Student: The target is DNA polymerase III subunit beta, with this sequence: MKAKICAGEFKRIIDNTKRFVGDGTLSELMRWTYLEIDAKEKVIRATALEGHRISIEYAELVEADESFTCYIRPTIPKITKRDNYAELEVSNSRLYVQVGESIMGYVQPEGQYYPVDKILKEYQEKEKMITIGINAKYLKDALDSISTYDSDKKMAKIDIYDSVSPVIIRTGRKGERENLKIVLPARLRDD

The starting minibinder is: MRKVFEILKELYDDLDDDDEDLEELEKLLKKIIRKGKEKGFSIDKIVDALVNGKDDDELEDDGVVFFITGESKEKLREVQRKIVEAVLEEDR

Folding the sequences together gives this model.
């Protein structure tokens, strides 16, 4: 079972899921990123989840001989500027990832991963209240500024009025003065 | 000291002193090599696993193994031996 992906795309989907793996307290499989290779659609889906959050990343495959699933750790072979592809192969209960002359193998854990499609269907069946555009860096900066010294106030409240009004992010206990972050929405393209 | 990191920089022809991917590889290699020492493996056995991807799963970190394949296994063994020796000297 083999697949081939552009090296940069492979790095992206692993880097963008790695912060969402858990410590294994709820499930050993949550310590891994779950990879789903679809040979018909030539798409790979990378999923990492733990009890509070999930990351799902998609990338196109250059080649795949058949559809399969496997598990990977955030550590991957070094990708240099000379490396164009990552090559994935599952054999003997190991995933092998080769980039250039470097190979990492991942001893495959047993079990069934959390049902990703069921999560997506439950979310998709709900009616959206609103969709807003937001600059990701501005939102990150706002959230990074909230939690330095007050563990009881790590929870943030997010007020969304409409698609053109500022997003208000508030921290503080009920009945006390609240700290505010205000992020103006970015215009969504008409789709 | 960053002796292992400098060997890896040379192996990958990498001039970046702040390469985070190389730092992660360095961490993985150190964990694998230290586990081999704790299990009483010889330097030659550890080097062989890092070049041949030995079937013995005891030289891994959280299910991850690493090895290098290439044109000359003797040159690769020399590089990996330098890395193994540097890690074990660092732990002195």
């Amino acid at each position: 079972m083999k697949a081939k992906i552009c090296a940069g795309e492979f790095k992206r989907i692993i880097d963008n899921t790695k912060r969402f793996v858990g410590d294994g307290t709820l499930s050993e499989l949550m310590r891994w990123t779950y990879l789903e290779i679809d040979a018909k659609e030539k798409v790979i889906r990378a999923t990492a989840l733990e009890g509070h959050r999930i990351s799902i990343e998609y990338a196109e495959l250059v080649e795949a001989d058949e559809s399969f699933t496997c598990y990977i750790r955030p550590t991957i072979p070094k990708i240099t500027k000379r490396d164009n592809y990552a090559e994935l192969e599952v054999s003997n209960s190991r995933l092998y990832v080769q980039v250039g002359e470097s190979i990492m193998g991942y001893v495959q854990p047993e079990g069934q991963y959390y049902p990703v499609d069921k999560i997506l269907k439950e979310y998709q069946e709900k009616e959206k209240m609103i969709t807003i555009g937001i600059n990701a860096k501005y939102l990150k900066d706002a959230l990074d500024s909230i939690s330095t010294y007050d563990s009881d106030k790590k929870m943030a409240k997010i007020d969304i009025y409409d698609s053109v009004s500022p997003v208000i992010i508030r921290t503080g206990r009920k009945g006390e003065r609240e700290n505010l972050k205000i992020v103006l929405p970015a215009r969504l393209r008409d789709d | 000291m960053r002796k292992v990191f400098e060997i890896l920089k040379e192996l990958y022809d990498d001039l970046d002193d702040d390469d985070e991917d190389l730092e992660e590889l360095e961490k993985l290699l150190k964990k694998i090599i230290r586990k081999g020492k704790e299990k009483g493996f010889s330097i030659d056995k550890i080097v062989d696993a890092l070049v041949n991807g030995k079937d013995d799963d005891e030289l891994e970190d959280d299910g991850v193994v690493f090895f290098i394949t290439g044109e000359s296994k003797e040159k690769l063994r020399e590089v990996q031996r330098k890395i193994v020796e540097a890690v074990l000297e660092e732990d002195r």

Tutor: Every structure here, and every gain, loss or lack of effect, is a computational estimate rather than a measurement.

Student: What does K54Q/E71R do?

Tutor: It is computed to be unfavorable, so the starting design remains the parent. Binder Glu71 sits in a loop near the like-charged target Glu101, and arginine turns that pairing into a salt bridge. Position 54 only grazes target Arg94 either way. Binder Phe67, however, loses contact with target Tyr96, which may outweigh the better charge match.

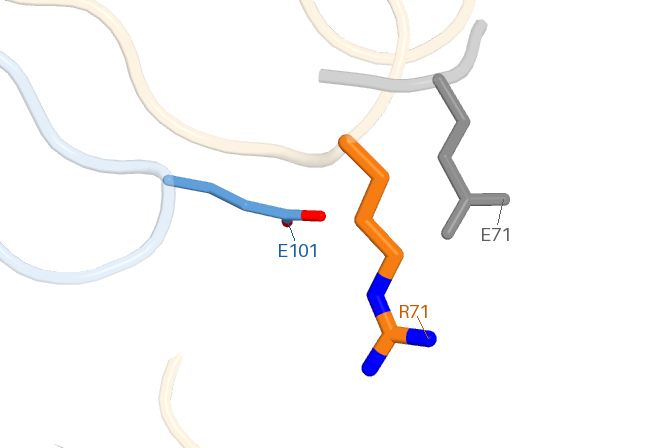
E71R beside target Glu101, with the old side chain gray, the new one orange and target residues blue. In every panel, a dashed line is a polar contact in that particular model; the discussion ignores those that don't recur across predictions.

Student: How about K54E/F67W?

Tutor: This variant ranks lower. Binder Glu54 gains a backbone hydrogen bond with target Arg94. But Phe67, on the binder's strand, lies against target Tyr96 and Ile103 and pairs with the Ile103 backbone, whereas tryptophan gives all that up and touches target Met104. Binder Leu22 and Leu28 lose their packing too, so the larger ring may disturb the fit.

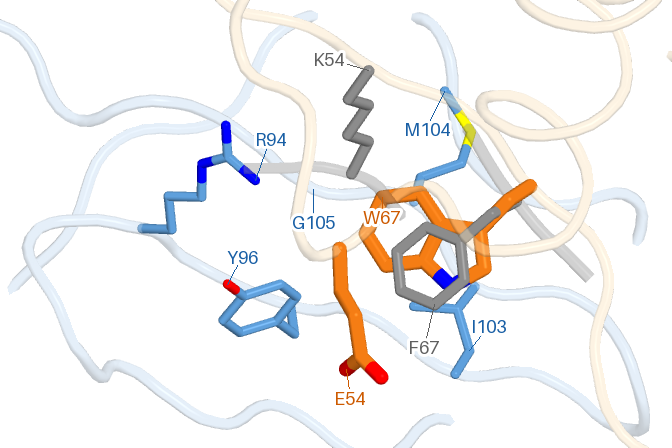
F67W and K54E with target Arg94, Tyr96, Ile103, Met104 and Gly105.

Student: And Y12T/D19Q?

Tutor: It is predicted to destabilize the complex greatly, and no reliable bound arrangement emerges. In the parent, Tyr12 on the binder's first helix rests against target Lys78 and Thr80 and hydrogen-bonds to target Ser102, while binder Asp19 forms a salt bridge with that same lysine. Losing both the ring and the charge plausibly removes an anchor.

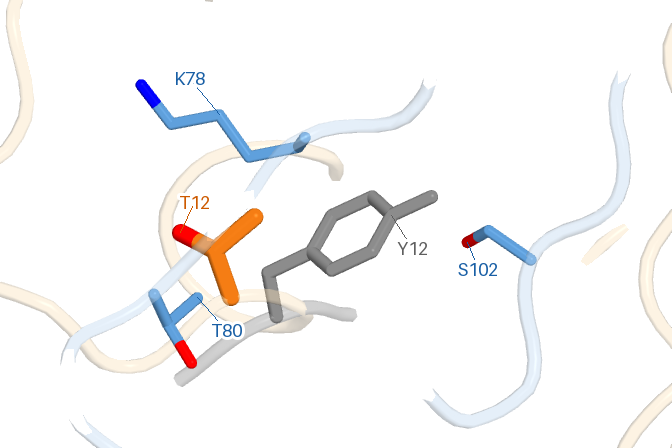
Y12T with target Lys78, Thr80 and Ser102.

Student: What happens with D57E/V65F/F67Y?

Tutor: It is predicted to bind much better and becomes the parent. On the binder's strand, Val65 touches only target Gly105. Phenylalanine keeps the backbone hydrogen bond there and spreads over target Arg94, Tyr96, Tyr106 and Val107 as well. Glycine has no side chain, so it probably leaves room for a flat ring. Binder Val64 also gains target Met104. Binder Tyr67 holds target Ile103 but not Tyr96, and binder Glu57 lacks the aspartate's steady bridge to Arg94 in this model. Phe65 is the likeliest source of the gain, though it is not isolated.

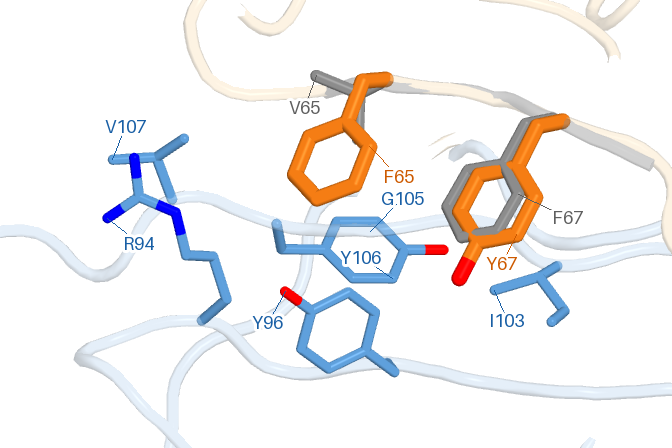
V65F and F67Y with target Arg94, Tyr96, Ile103, Gly105, Tyr106 and Val107.

Student: What about D21Q/F65T?

Tutor: That ranks far below the new parent. Binder Thr65 still hydrogen-bonds to target Gly105, but the ring's broad packing is gone. On the binder's second helix, Gln21 trades a salt bridge with target Lys11 for contact with target Lys11 and Lys78 and a hydrogen bond to the target's Pro77 backbone. I suspect the missing ring, though the two effects cannot be separated.

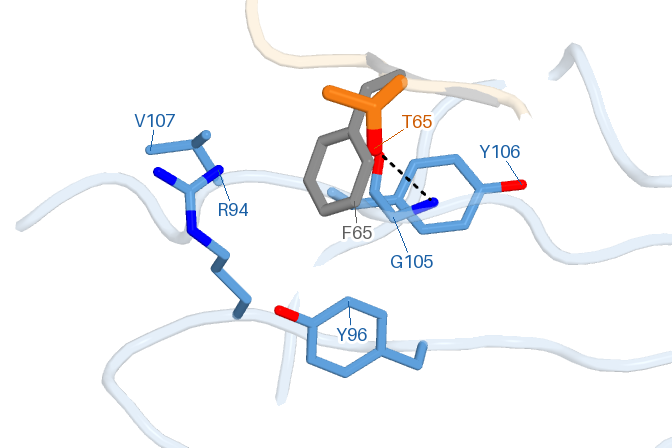
F65T with target Arg94, Tyr96, Gly105, Tyr106 and Val107.

Student: How does D18E/F65L fare?

Tutor: It is predicted to be harmful. Binder loop position 18 has no lasting contact with either acid. Binder Leu65 is hydrophobic but reaches only target Gly105, and binder Val64 loses target Met104. Although binder Lys54 picks up target Tyr96, a branched chain seems a poor substitute for a flat ring.

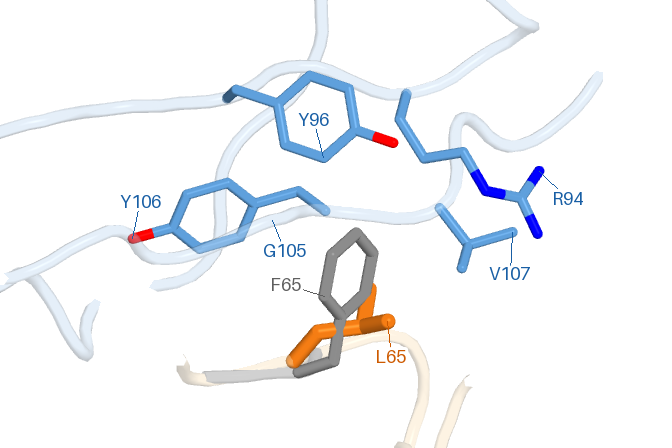
F65L with target Arg94, Tyr96, Gly105, Tyr106 and Val107.

Student: And F65Y/Y67R?

Tutor: The pair is computed to be highly unfavorable. Binder Tyr65 keeps most of the ring contacts and adds a hydrogen bond to target Arg94, but loses target Tyr106, while binder Val64 loses target Met104. Binder Arg67 retains both packing and backbone pairing with target Ile103. These modest changes do not explain so large a drop.

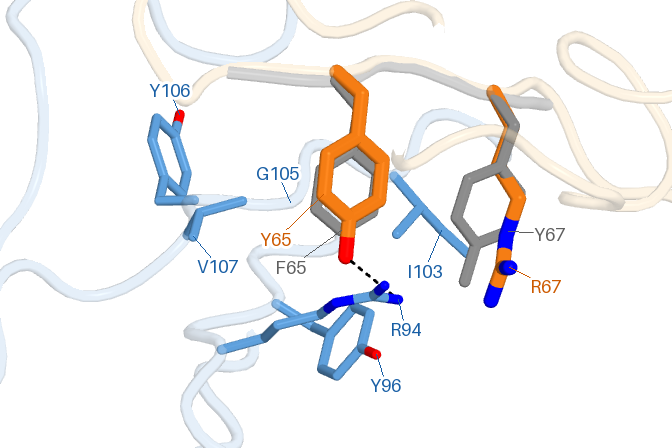
F65Y and Y67R with target Arg94, Tyr96, Ile103, Gly105, Tyr106 and Val107.

Student: What comes of F65V/I68E?

Tutor: It is predicted to bind much worse. Back at valine, binder position 65 again touches only target Gly105. Further along the strand, binder Ile68 lies against target Glu101, while glutamate contacts and hydrogen-bonds to target Ser102. Binder Val64 and Phe66 also lose packing. Apparently the polar bond cannot repay the lost surface, and an acid near Glu101 may add repulsion.

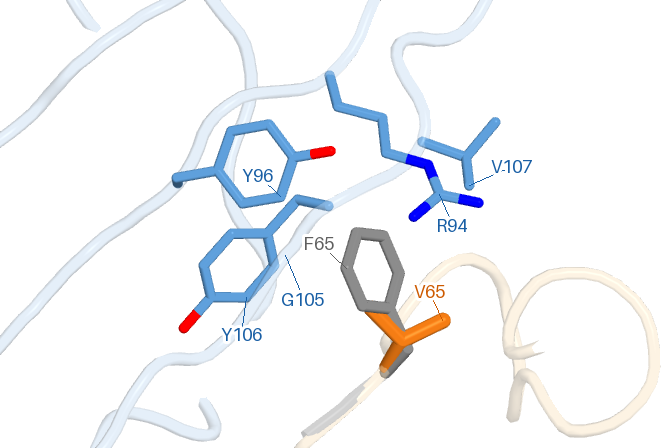
F65V with target Arg94, Tyr96, Gly105, Tyr106 and Val107.

Student: What about D18W/V64Y/F66L?

Tutor: This ranks far lower, with no trustworthy placement of the binder. In the parent's strand, Val64 fits against target Arg73, Met104 and Tyr106, and Phe66 against target Ser102 and Met104. Enlarging one and shrinking the other may spoil that fit. Binder Asp18 has no steady partner, but tryptophan there could still disturb its loop.

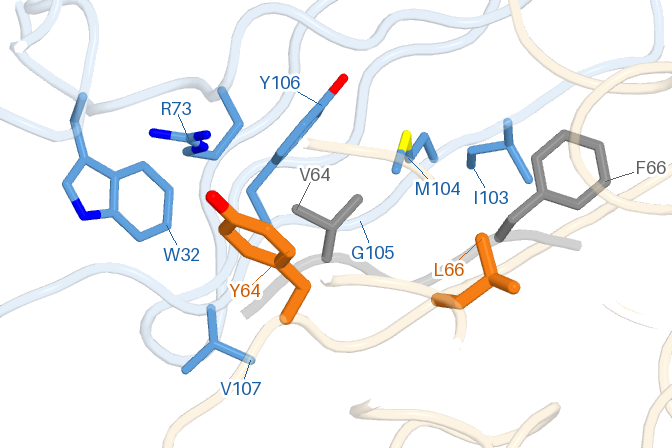
V64Y and F66L with target Trp32, Arg73 and the stretch from Ile103 to Val107.

Student: How does F65Y/I68F do?

Tutor: It is predicted to destabilize the complex. Binder Tyr65 hydrogen-bonds to target Arg94 and Tyr96, yet again loses target Tyr106, and binder Val64 again loses target Met104. Binder Phe68 touches target Ser102 instead of Glu101. Both Tyr65 variants rank lower, hinting that the hydroxyl shifts the ring unhelpfully, although each carries another replacement.

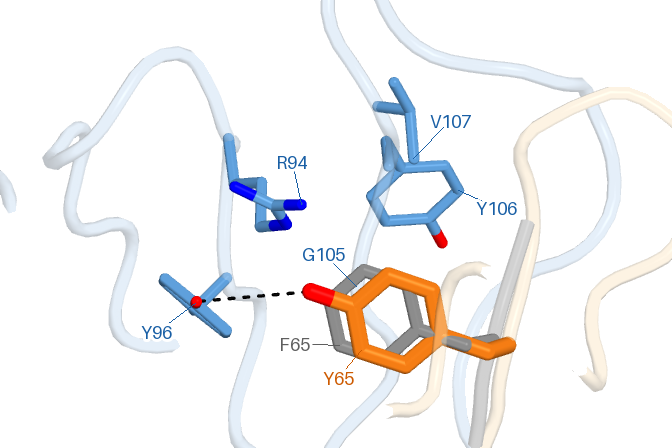
F65Y with target Arg94, Tyr96, Gly105, Tyr106 and Val107.

Student: And E58L/Y67E?

Tutor: That is predicted to be very harmful. Binder Glu58 bridges from its loop to target Arg94, which leucine cannot do. Binder Glu67 keeps its backbone bond to target Ile103 but no longer rests against it, as might be expected of a charge beside a nonpolar side chain. Binder Leu28, Val64 and Phe66 lose contacts too, suggesting wider loosening.

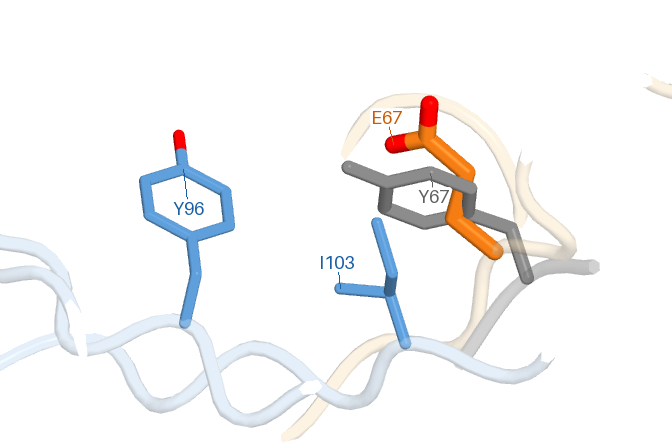
Y67E with target Tyr96 and Ile103.

Student: What does D17E/Y67V give?

Tutor: It ranks below the parent. Binder loop position 17 stays without a regular partner. Valine suits a strand, and binder Val67 preserves the backbone bond to target Ile103, but it seems too short to cover that side chain. Binder Ile68 also loses target Glu101.

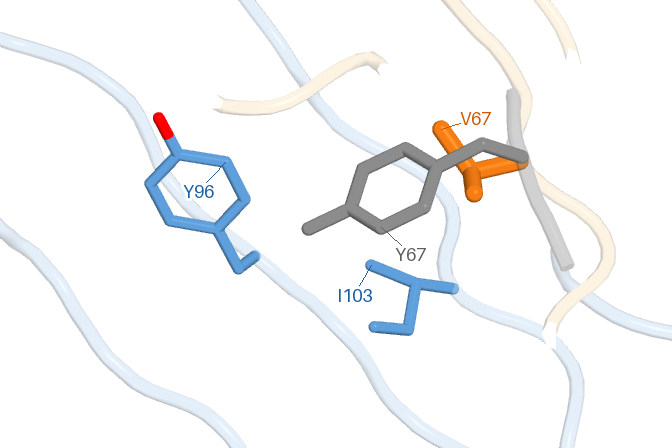
Y67V with target Tyr96 and Ile103.

Student: How about Y12F/G63Q?

Tutor: It is computed to be strongly unfavorable, and the binder has no dependable position. Phenylalanine lacks the hydroxyl with which binder Tyr12 can hydrogen-bond to target Ser102. Binder Gly63, just before the strand, pairs with the backbone of target Val107 and may need glycine's flexibility. Either replacement could be responsible.

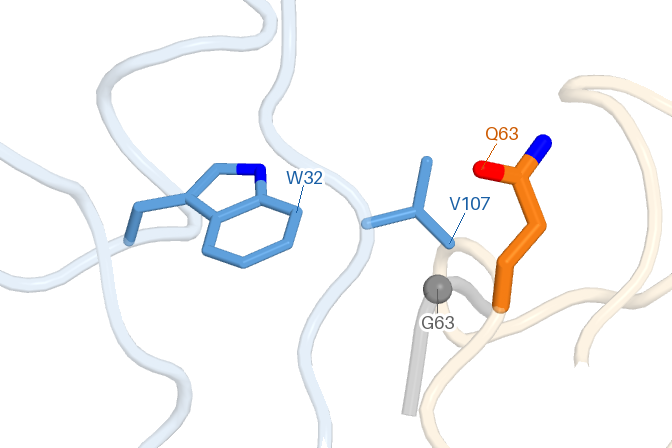
G63Q with target Trp32 and Val107.

Student: And D62Y/G63R?

Tutor: This variant is predicted to bind far worse. Binder Arg63 keeps the backbone bond to target Val107, touches target Trp32, Val107 and Pro109, and hydrogen-bonds to the target's Gln108 backbone. However, binder Asp62 forms salt bridges with target Arg31 and Arg73, and tyrosine finds no steady partner. Binder Leu28, Val64 and Phe66 lose packing as well. The loop probably needs its negative charge beside those arginines.

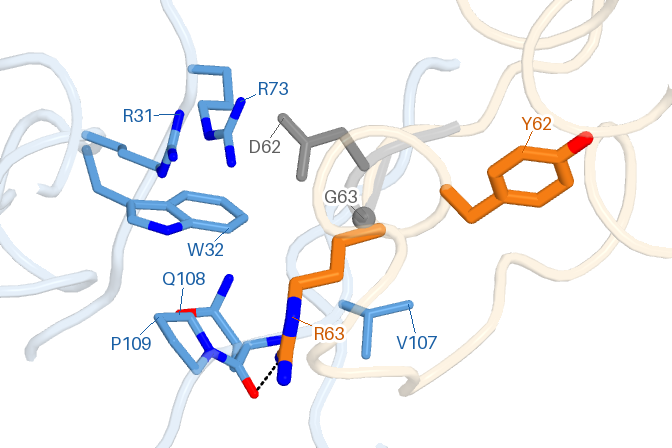
G63R and D62Y with target Arg31, Trp32, Arg73, Val107, Gln108 and Pro109.

Student: What happens with L25R/Y67H?

Tutor: It ranks much lower and yields no convincing complex. Leu25, on the binder's second helix, only brushes target Met104, so arginine might instead upset the binder's own packing. At binder position 67, histidine offers target Ile103 a smaller, more polar ring. Without a reliable structure, both explanations are tentative.

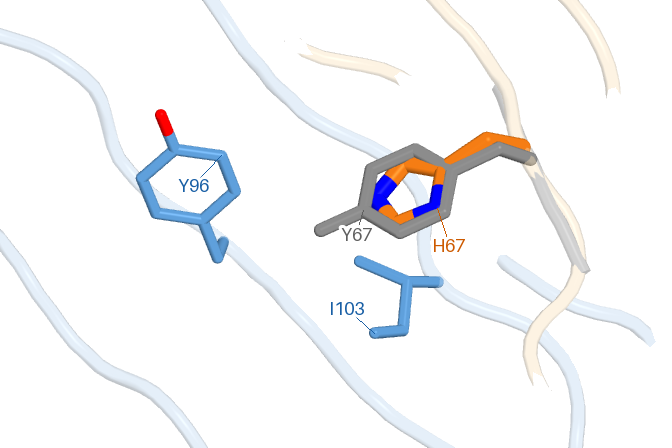
Y67H with target Tyr96 and Ile103.

Student: What about I68L/T69R?

Tutor: It is predicted to stabilize the complex and takes over as the parent. Binder Leu68 lies against target Ser102, where isoleucine touches target Glu101. Just past the strand, binder Arg69 keeps threonine's backbone bond to Glu101 and its contact with target Ile103. A positive charge near Glu101 might help, but no salt bridge appears, so the contacts leave the gain largely unexplained.

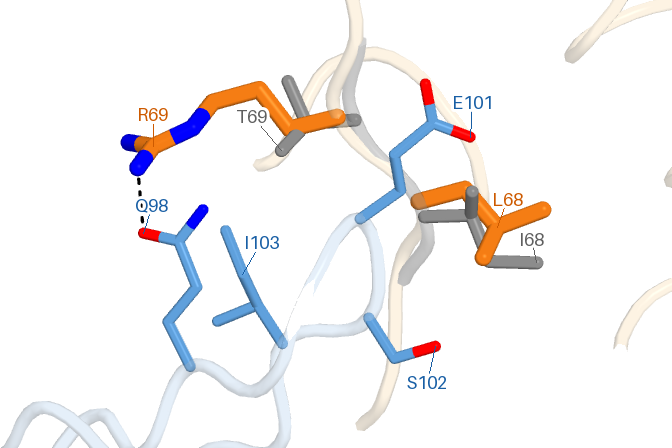
T69R and I68L with target Gln98, Glu101, Ser102 and Ile103.

Student: How does E57D/L68G fare?

Tutor: It is computed to be very unfavorable. In this parent, binder Glu57 does bridge to target Arg94, while the shorter aspartate hardly reaches it. Binder Gly68 gives up contact with target Ser102 and pairs with the target's Ile103 backbone. Binder Arg69 loses its backbone bond to target Glu101, and binder Glu71 comes close to that like charge. Glycine probably lets the strand's end slip.

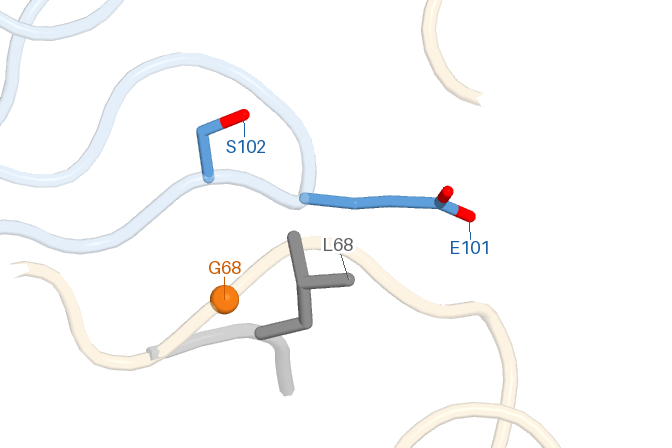
L68G with target Glu101 and Ser102.

Student: And F5L/D21Q?

Tutor: This is predicted to be helpful, and both replacements are kept. Position 5, on the binder's first helix, has no persistent target contact before or after. Binder Gln21 exchanges the salt bridge with target Lys11 for contact with target Lys11 and Lys78 and hydrogen bonds to the target backbone at Pro77 and Ile79. Its amide can donate to backbone carbonyls, which aspartate cannot. That may explain the gain, though Leu5 could contribute. It also suggests that the earlier D21Q/F65T suffers mainly from losing Phe65.

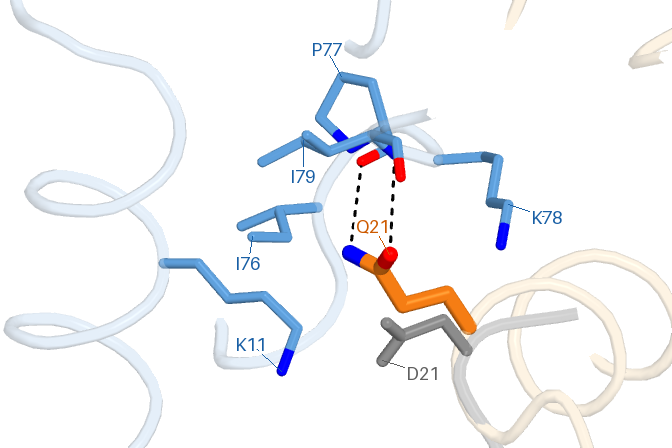
D21Q with target Lys11, Ile76, Pro77, Lys78 and Ile79.

Student: Which design is best overall?

Tutor: The one carrying F5L/D21Q/D57E/V65F/F67Y/I68L/T69R, which ranks far above the start and has a confidently modelled interface: MRKVLEILKELYDDLDDDDEQLEELEKLLKKIIRKGKEKGFSIDKIVDALVNGKDDEELEDDGVFFYLRGESKEKLREVQRKIVEAVLEEDR

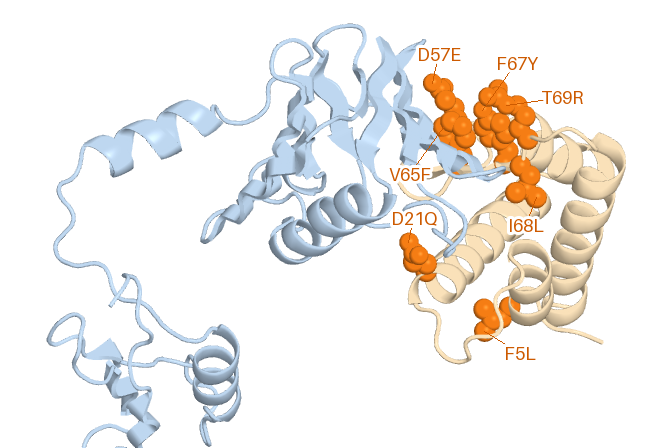
The final complex, with the target pale blue, the binder pale orange and side chains that differ from the start as orange spheres.

Student: So what does this target want from a binder?

Tutor: The predictions favor a strand that pairs with the target backbone at Glu101, Ile103, Gly105 and Val107. On the binder, they favor phenylalanine at 65 to cover the patch around target Gly105, and tyrosine or phenylalanine at 67 against target Ile103. Binder Val64, Phe66 and Leu68 supply nonpolar packing, flanked by Gly63 and Arg69.

Around that strand, they favor binder acids facing the target's basic residues: Asp62 at Arg31 and Arg73, Glu57 near Arg94, and Asp19 at Lys78. Binder Tyr12 and Gln21 add packing and hydrogen bonds around the target's Lys78 loop.

They disfavor smaller side chains or tyrosine at binder position 65, small or charged ones, histidine or tryptophan at 67, glycine or glutamate at 68, and replacing Tyr12, Asp62 or Gly63. Since replacements always come in groups, these preferences are inferences. Throughout, an added salt bridge or hydrogen bond seldom appears to make up for lost packing along the strand.